# Stepwise mutation of a minibinder against a CPCC domain protein

The target is a cysteine-rich CPCC domain-containing protein from Marinobacterium lacunae.

Target sequence: MMANAPLRMEFLTGYACWLPPEQWCGTRFAARRMFFEGHFETHCNRHMVCNACGLPTLTLQIESDYCSACDWEDDFSEDPYADEISKMNGGVSLNQARRNILEKGTMFCDTDRNWMHPTSFEKIFSRRAQAHRDKLFQLFDELMTYTDAADVDRQWATIDEHWRTA

Starting binder, the first reference: MATLKEIKDLLEELLSSPEPKPYAKYRLFKQIKAYLKNEDFPGQEEEVAELEEMADIGMERIIRQ

Predicted complex (target, then binder):
Amino acid sequence: MMANAPLRMEFLTGYACWLPPEQWCGTRFAARRMFFEGHFETHCNRHMVCNACGLPTLTLQIESDYCSACDWEDDFSEDPYADEISKMNGGVSLNQARRNILEKGTMFCDTDRNWMHPTSFEKIFSRRAQAHRDKLFQLFDELMTYTDAADVDRQWATIDEHWRTA
Amino acid sequence: MATLKEIKDLLEELLSSPEPKPYAKYRLFKQIKAYLKNEDFPGQEEEVAELEEMADIGMERIIRQ
Repeated sequence: MMANAPLRMEFLTGYACWLPPEQWCGTRFAARRMFFEGHFETHCNRHMVCNACGLPTLTLQIESDYCSACDWEDDFSEDPYADEISKMNGGVSLNQARRNILEKGTMFCDTDRNWMHPTSFEKIFSRRAQAHRDKLFQLFDELMTYTDAADVDRQWATIDEHWRTA
Repeated sequence: MATLKEIKDLLEELLSSPEPKPYAKYRLFKQIKAYLKNEDFPGQEEEVAELEEMADIGMERIIRQ
């Protein structure tokens, strides 16, 4: 009985509420997602928006795709399932990742350090890695302030160069 | 819990409709794939694969437009 009705209503409800969920209203996550969702519609750079941080950092790579700004692995989580635990992301849900990024600049909880392989920990938490991610956030936030197409194009070139030095 | 027929009907609607806007539609295709991956459809593996392919086609159209 219930199997035939709830999915369609849930998807249609999600469609009708594609604005950021109310809990995220007024946050940088909401501002980023709304801006870069619109940016996708109007610009040639066709990066998909990371659902954890709101930045257009995902590409169409065949393998699983990591957000270079916040390290969220795209597991197809979306707003209807945002509180579900993501095994691909160390048991962090999408909504927890959103909170962690807004509060601490990283999707990871402090406890992730305890189980993480030393090589992976250095890759994610070194001062160099953190500075690289902080700069990427800065560059995208600056892009959101530009209205002139030439400025937007120049900022994308800067972002692309920054990605290459990672 | 939705049936594969309901999922197929939704996918056909998404593939043929001008609504929602491309980014929202891309997200709905991803949600459908997440549902197909996380729910159990015993004995229907071929149809599940077909529906996953429909969702992939929808996402690719949006990315390439």

All structures and binding changes here come from computer modelling, not measurement.

## Step 1: T3->H/E6->N/L28->F

In the binder, loop residue T3 has no lasting contact, E6 (helix 1) rests against target N4, and L28 (helix 2) against target F11 and Y15. Interaction with the target is predicted to be disfavoured. The variant cannot be placed reliably, so contacts offer no explanation, and the reference stands.

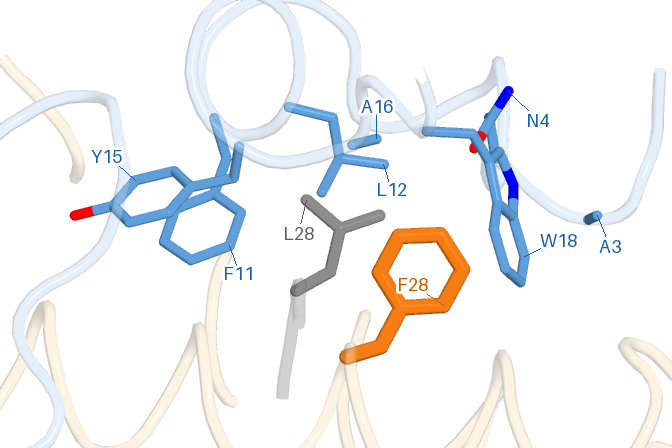
L28->F near target F11 and Y15, with the old side chain gray, the new one orange and target residues blue. In every panel, a dashed line is a polar contact in that particular model; some don't hold up in repeat predictions, and the text doesn't count them.

## Step 2: K30->R/N38->H/I63->S

On helix 2, K30 forms salt bridges with target D74 and E78 and touches F76, while N38 has no regular partner. I63 (helix 3) meets target L60. The modelled grip tightens greatly, making this the reference.

R30 keeps those contacts and adds target M48. H38 lies against target Y81 and hydrogen-bonds to E84, and the S63 backbone bonds to target R46. Arginine's flat, charged tip and histidine's polar ring both combine packing with polar bonding, which may suit this acidic, aromatic surface, though no mutation can be credited alone.

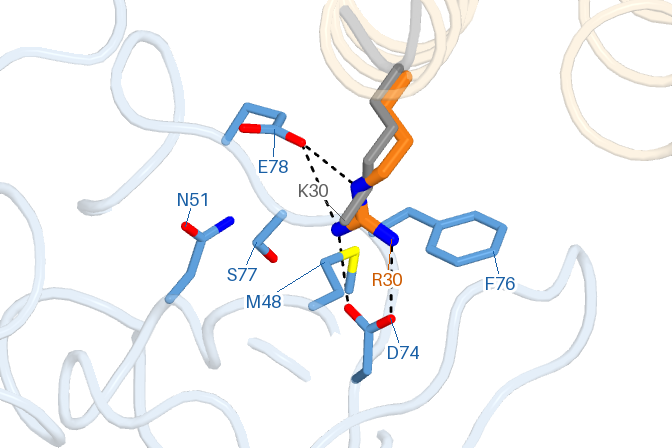
K30->R beside target M48, D74, F76 and E78.

## Step 3: R27->K/H38->V

On helix 2, R27 pairs with target E37 and E78, while H38 engages target Y81 and E84. The modelled variant appears to bind more weakly and is dropped. K27 keeps target E78 and touches W18 but loses E37. V38, short and unable to hydrogen-bond through its side chain, loses both partners, a plausible cost.

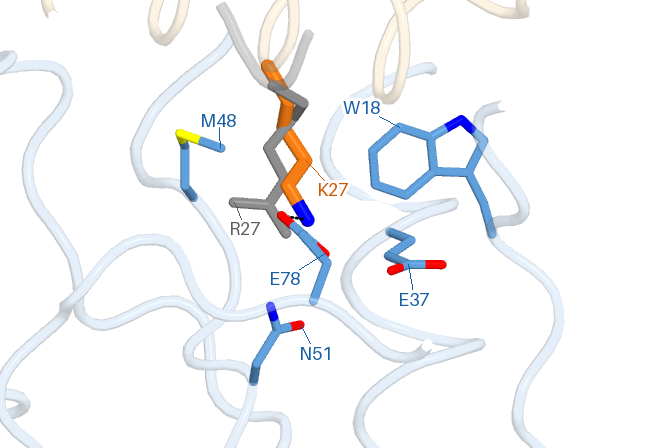
R27->K among target W18, E37 and E78.

## Step 4: K21->S/Y26->M

Loop residue K21 grazes target E41. Y26 (helix 2) contacts target M48 and L60 and bonds to the Q61 backbone. Predicted affinity is gained, and both mutations enter the reference.

S21 still only grazes target E41, while M26 lies against target L60 and Q61. Binder Y23, I62 and S63 pick up contacts, so flexible methionine may let its neighbours settle closer.

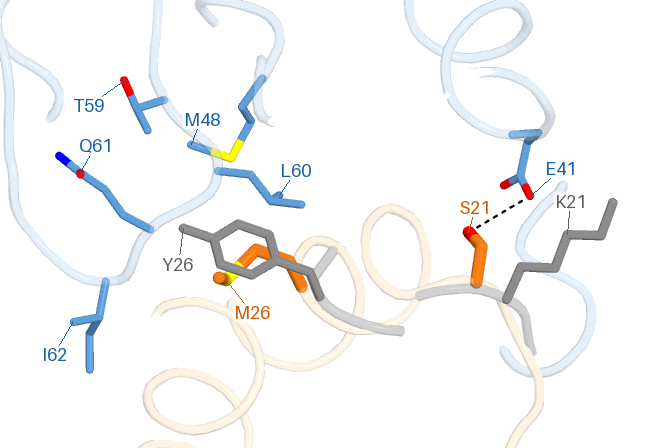
Y26->M and K21->S with target E41, M48, L60 and Q61.

## Step 5: E60->M/Q65->D

E60 (helix 3) leans on target I62, and terminal Q65 brushes target R46. The model suggests about the same binding, so the reference stays. M60 and D65 meet those partners only lightly, and aspartate forms no salt bridge. Both positions seem peripheral.

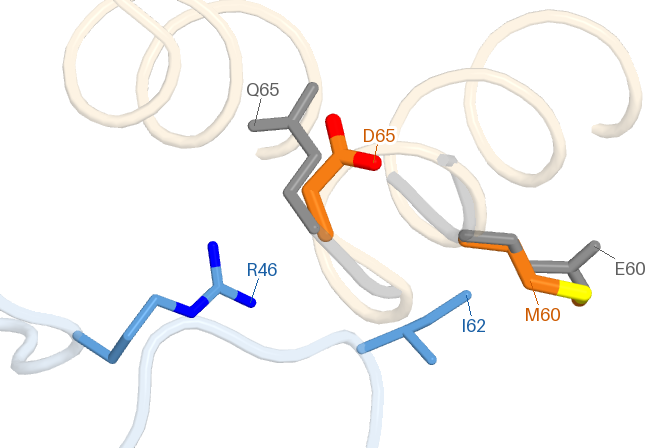
E60->M and Q65->D near target I62 and R46.

## Step 6: S21->E/I32->L

S21 sits at the edge of target E41, and I32 (helix 2) has no consistent contact. The predicted interaction is strongly disfavoured, and the pair is discarded. L32 reaches target F11, but E21 finds no partner and binder I62 loses its backbone bond to target R46. Repulsion between E21 and target E41 is a possible cause.

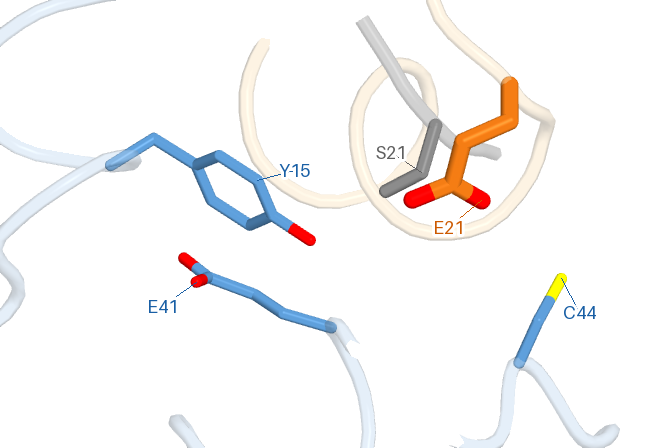
S21->E near target Y15, E41 and C44.

## Step 7: E13->K/Q65->V

E13 (helix 1) has no stable contact, and Q65 skims target R46. The computed grip loosens, leaving the reference unchanged. Neither new residue holds the target, yet the binder repositions, and its Y23 loses target W18 and a hydrogen bond to E37. Local contacts do not explain the movement.

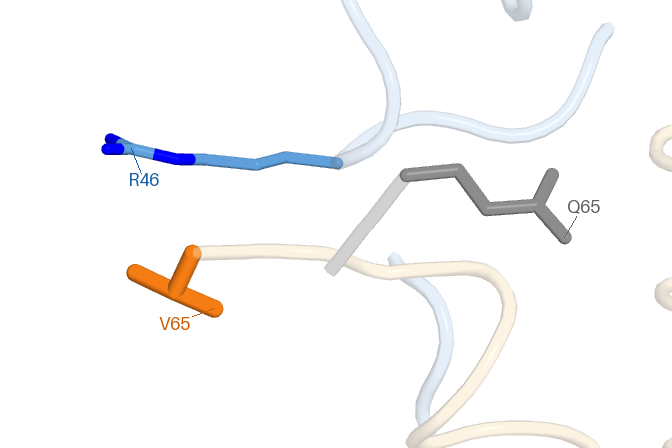
Q65->V near target R46, with the old binder laid onto the new pose.

## Step 8: Y23->Q/L28->I

Y23 (helix 2) contacts target W18, E37, F40, M48 and L60, hydrogen-bonding to E37 and the V49 backbone. L28 touches target F11. In the modelled complex the variant looks like a stronger binder and becomes the reference.

Q23 retains target F40, M48 and L60 and bonds to the backbone of N45 and H47, while I28 only brushes target G14 and Y15. The binder resettles, and its S21 bonds to target E41. Glutamine plausibly fits because its stem meets nonpolar residues while its amide satisfies backbone groups.

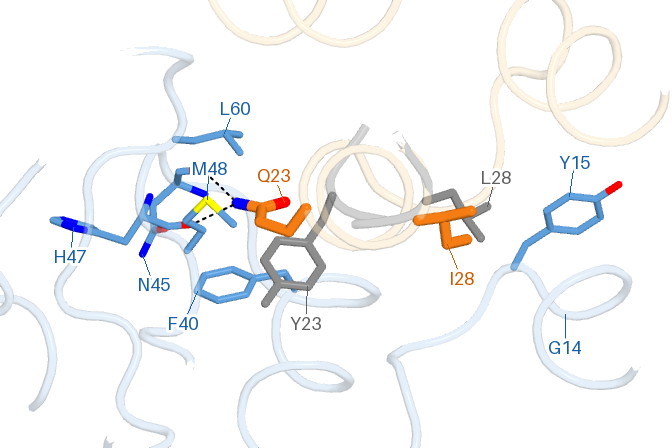
Y23->Q and L28->I with target Y15, F40, N45, H47, M48 and L60.

## Step 9: E19->K/P20->D

In the loop before helix 2, E19 has no fixed partner and P20 grazes target Y15 and E41. Predicted affinity is neither gained nor lost, so the reference remains. K19 stays free and D20 forms a salt bridge with target R8, but binder S21 loses its backbone bond and packing with target E41. These changes may cancel.

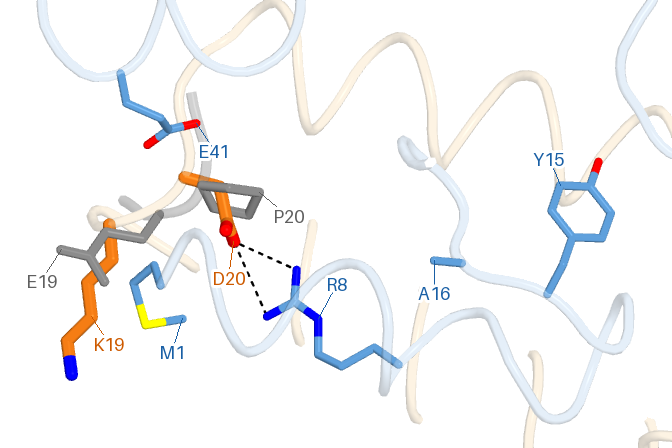
P20->D and E19->K near target R8, Y15 and E41.

## Step 10: H38->N/Q65->P

H38 touches target Y81 and hydrogen-bonds to E84, while Q65 lightly meets target R46. The model points to much poorer binding, and neither mutation is kept. N38 retains only target Y81, and P65 has no lasting contact. Asparagine may be too short to bridge to target E84, although proline could also disturb the end of helix 3.

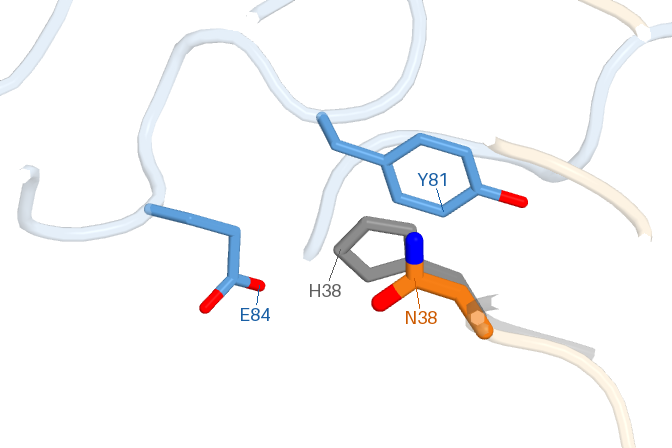
H38->N beside target Y81 and E84.

## Step 11: L10->V/P20->N/Q23->L

L10 (helix 1) skims target F11, and P20 skims target Y15 and E41. Q23 sits among target F40, M48 and L60, bonding to the N45 and H47 backbone. Interaction is predicted to be heavily disfavoured, so the reference holds.

V10 meets target R8 and L12, N20 has no partner, and binder S21 releases target E41. L23 preserves the packing but cannot make the backbone bonds, suggesting that nonpolar contact alone is insufficient here.

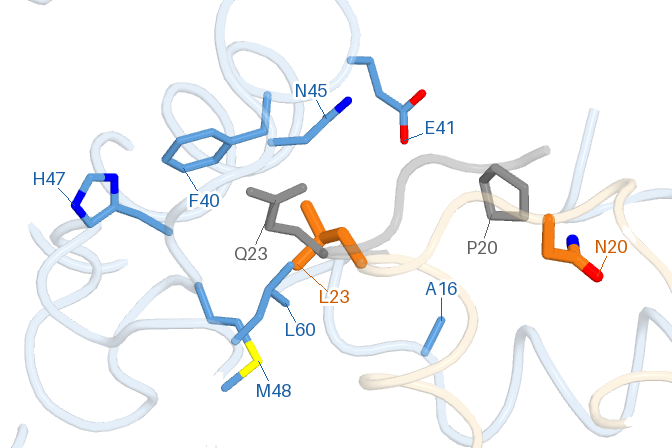
Q23->L and P20->N with target F40, E41, N45, H47, M48 and L60.

## Step 12: L10->R/R27->S

L10 grazes target F11. R27 pairs with target E37 and E78 and bonds to the V49 backbone. The modelled grip neither tightens nor loosens, and the reference is retained. In an altered orientation, R10 bonds to the target L12 backbone and S27 touches target W18. R27's salt bridges thus seem dispensable, or offset by these changes, which cautions against blaming K27 in step 3.

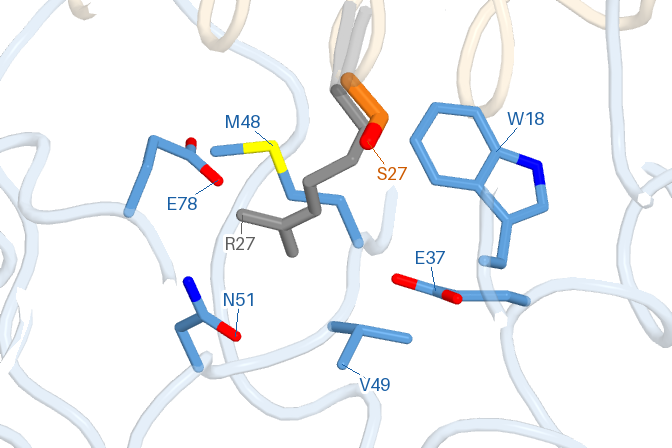
R27->S among target W18, E37, V49 and E78.

## Step 13: E6->F/H38->Y

E6 now has no dependable contact, while H38 spans target Y81 and E84. The modelled variant appears a far weaker binder and is set aside. Its placement is too uncertain for contacts to show why.

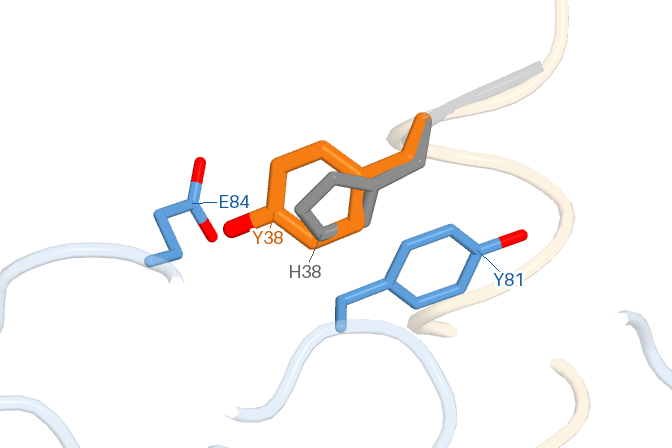
H38->Y near target Y81 and E84, with the variant laid onto the earlier design's pose.

## Step 14: A2->S/E6->A/E39->K

Near the binder's N-terminus, A2 and E6 lack regular contacts. E39, just past helix 2, hydrogen-bonds to target Y81. Much predicted affinity is lost, and the reference stays. The binder moves, S2 grazes target N4, A6 rests on it, and K39 only brushes target Y81. Lysine cannot accept a hydrogen bond as glutamate does, which may contribute.

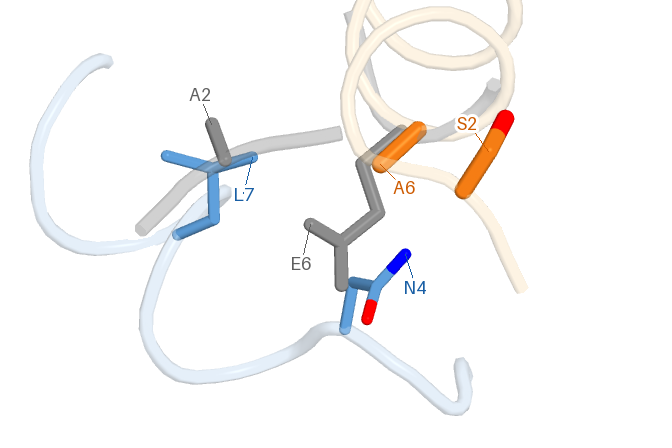
A2->S and E6->A near target N4 and L7, with the old binder laid onto the new pose.

## Step 15: L10->K/R30->S/Y35->S

L10 brushes target F11, and Y35 (helix 2) brushes target Y81. R30 lies against target M48 and F76 and pairs with D74 and E78. The model suggests poorer binding, so none is carried forward.

The binder reorients, with K10 at target L12 and S35 at target L7. S30 hydrogen-bonds to target E78 but loses the other partners, probably for want of length and charge.

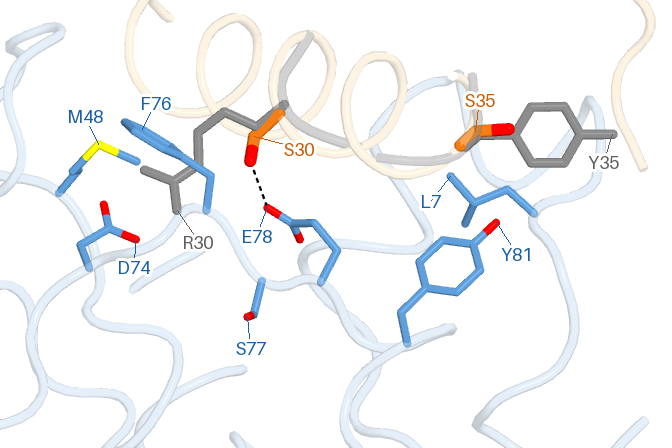
R30->S and Y35->S with target L7, M48, D74, F76, E78 and Y81.

## Step 16: A34->L/H38->Y

A34 (helix 2) nestles against target E78 and Y81, and H38 contacts target Y81 and E84. The computed interaction is sharply disfavoured, and the reference is kept. L34 and Y38 each retain only target Y81. The binder is displaced, and its S63 loses target Q61 and I62. The added bulk may crowd this close approach.

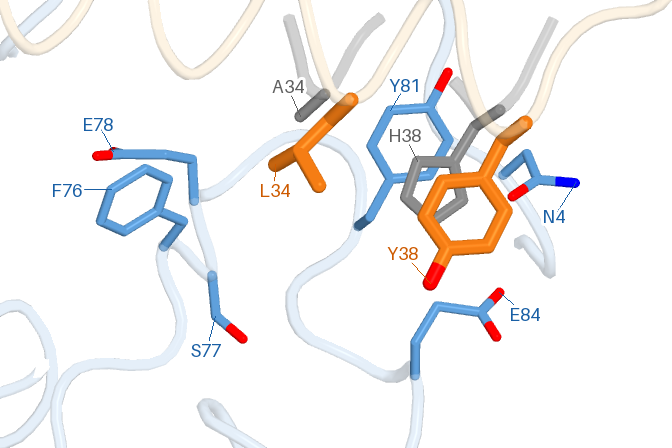
H38->Y and A34->L beside target E78, Y81 and E84.

## Step 17: Q23->A/Y35->Q

Q23 contacts target F40, M48 and L60 and the N45 and H47 backbone, while Y35 skims target Y81. The predicted grip loosens, and the pair is dropped. Q35 still skims target Y81, but A23 keeps only target F40. The missing packing and hydrogen bonds are the likelier cause.

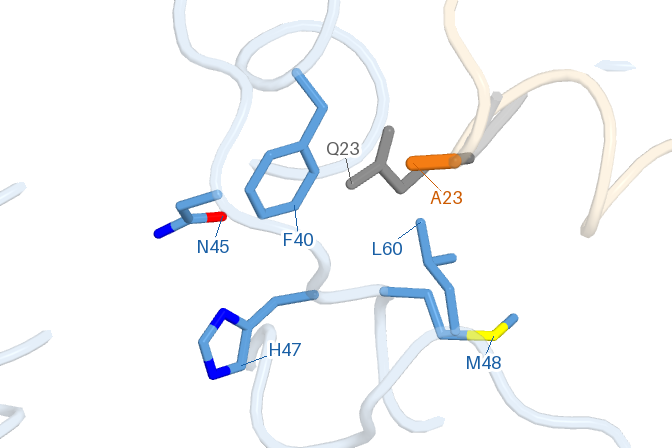
Q23->A among target F40, N45, H47, M48 and L60.

## The final design

The best design is the step 8 reference, carrying K21->S/Y23->Q/Y26->M/L28->I/K30->R/N38->H/I63->S. It is predicted to bind far better than the starting binder, with a confidently modelled interface.

Final sequence: MATLKEIKDLLEELLSSPEPSPQAKMRIFRQIKAYLKHEDFPGQEEEVAELEEMADIGMERISRQ

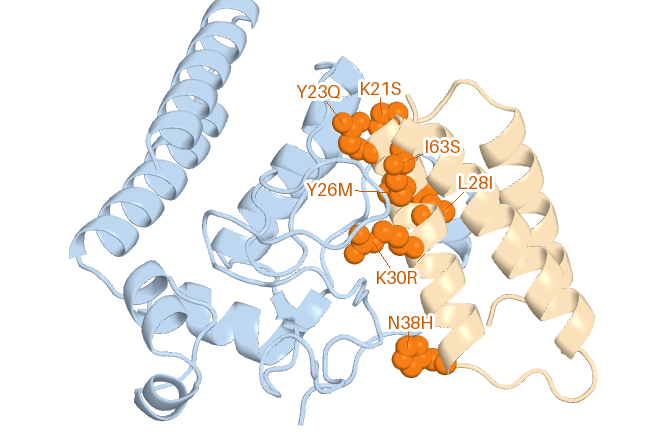
The final complex, with the target pale blue, the binder pale orange and side chains that differ from the start as orange spheres.

## What this target wants

The predictions favour an interface carried by binder helix 2, although no mutation was tested alone. Position 23 suits glutamine, which lies against target F40, M48 and L60 while bonding to nearby backbone, and position 26 suits flexible, nonpolar methionine. Position 30 suits a long, positive arginine reaching target D74 and E78. Near target Y81 and E84, the favoured arrangement is a small residue at 34, histidine at 38 and a hydrogen-bond acceptor at 39. Binder S21 adds bonds to target E41, and the backbones of binder I62 and S63 hold target R46. Binder positions 19, 27 and 60 seem more tolerant.

The predictions argue against glutamate at binder position 21, nonpolar side chains at 23, a short one at 30, bulk at 34, lysine at 39, and valine, asparagine or tyrosine at 38.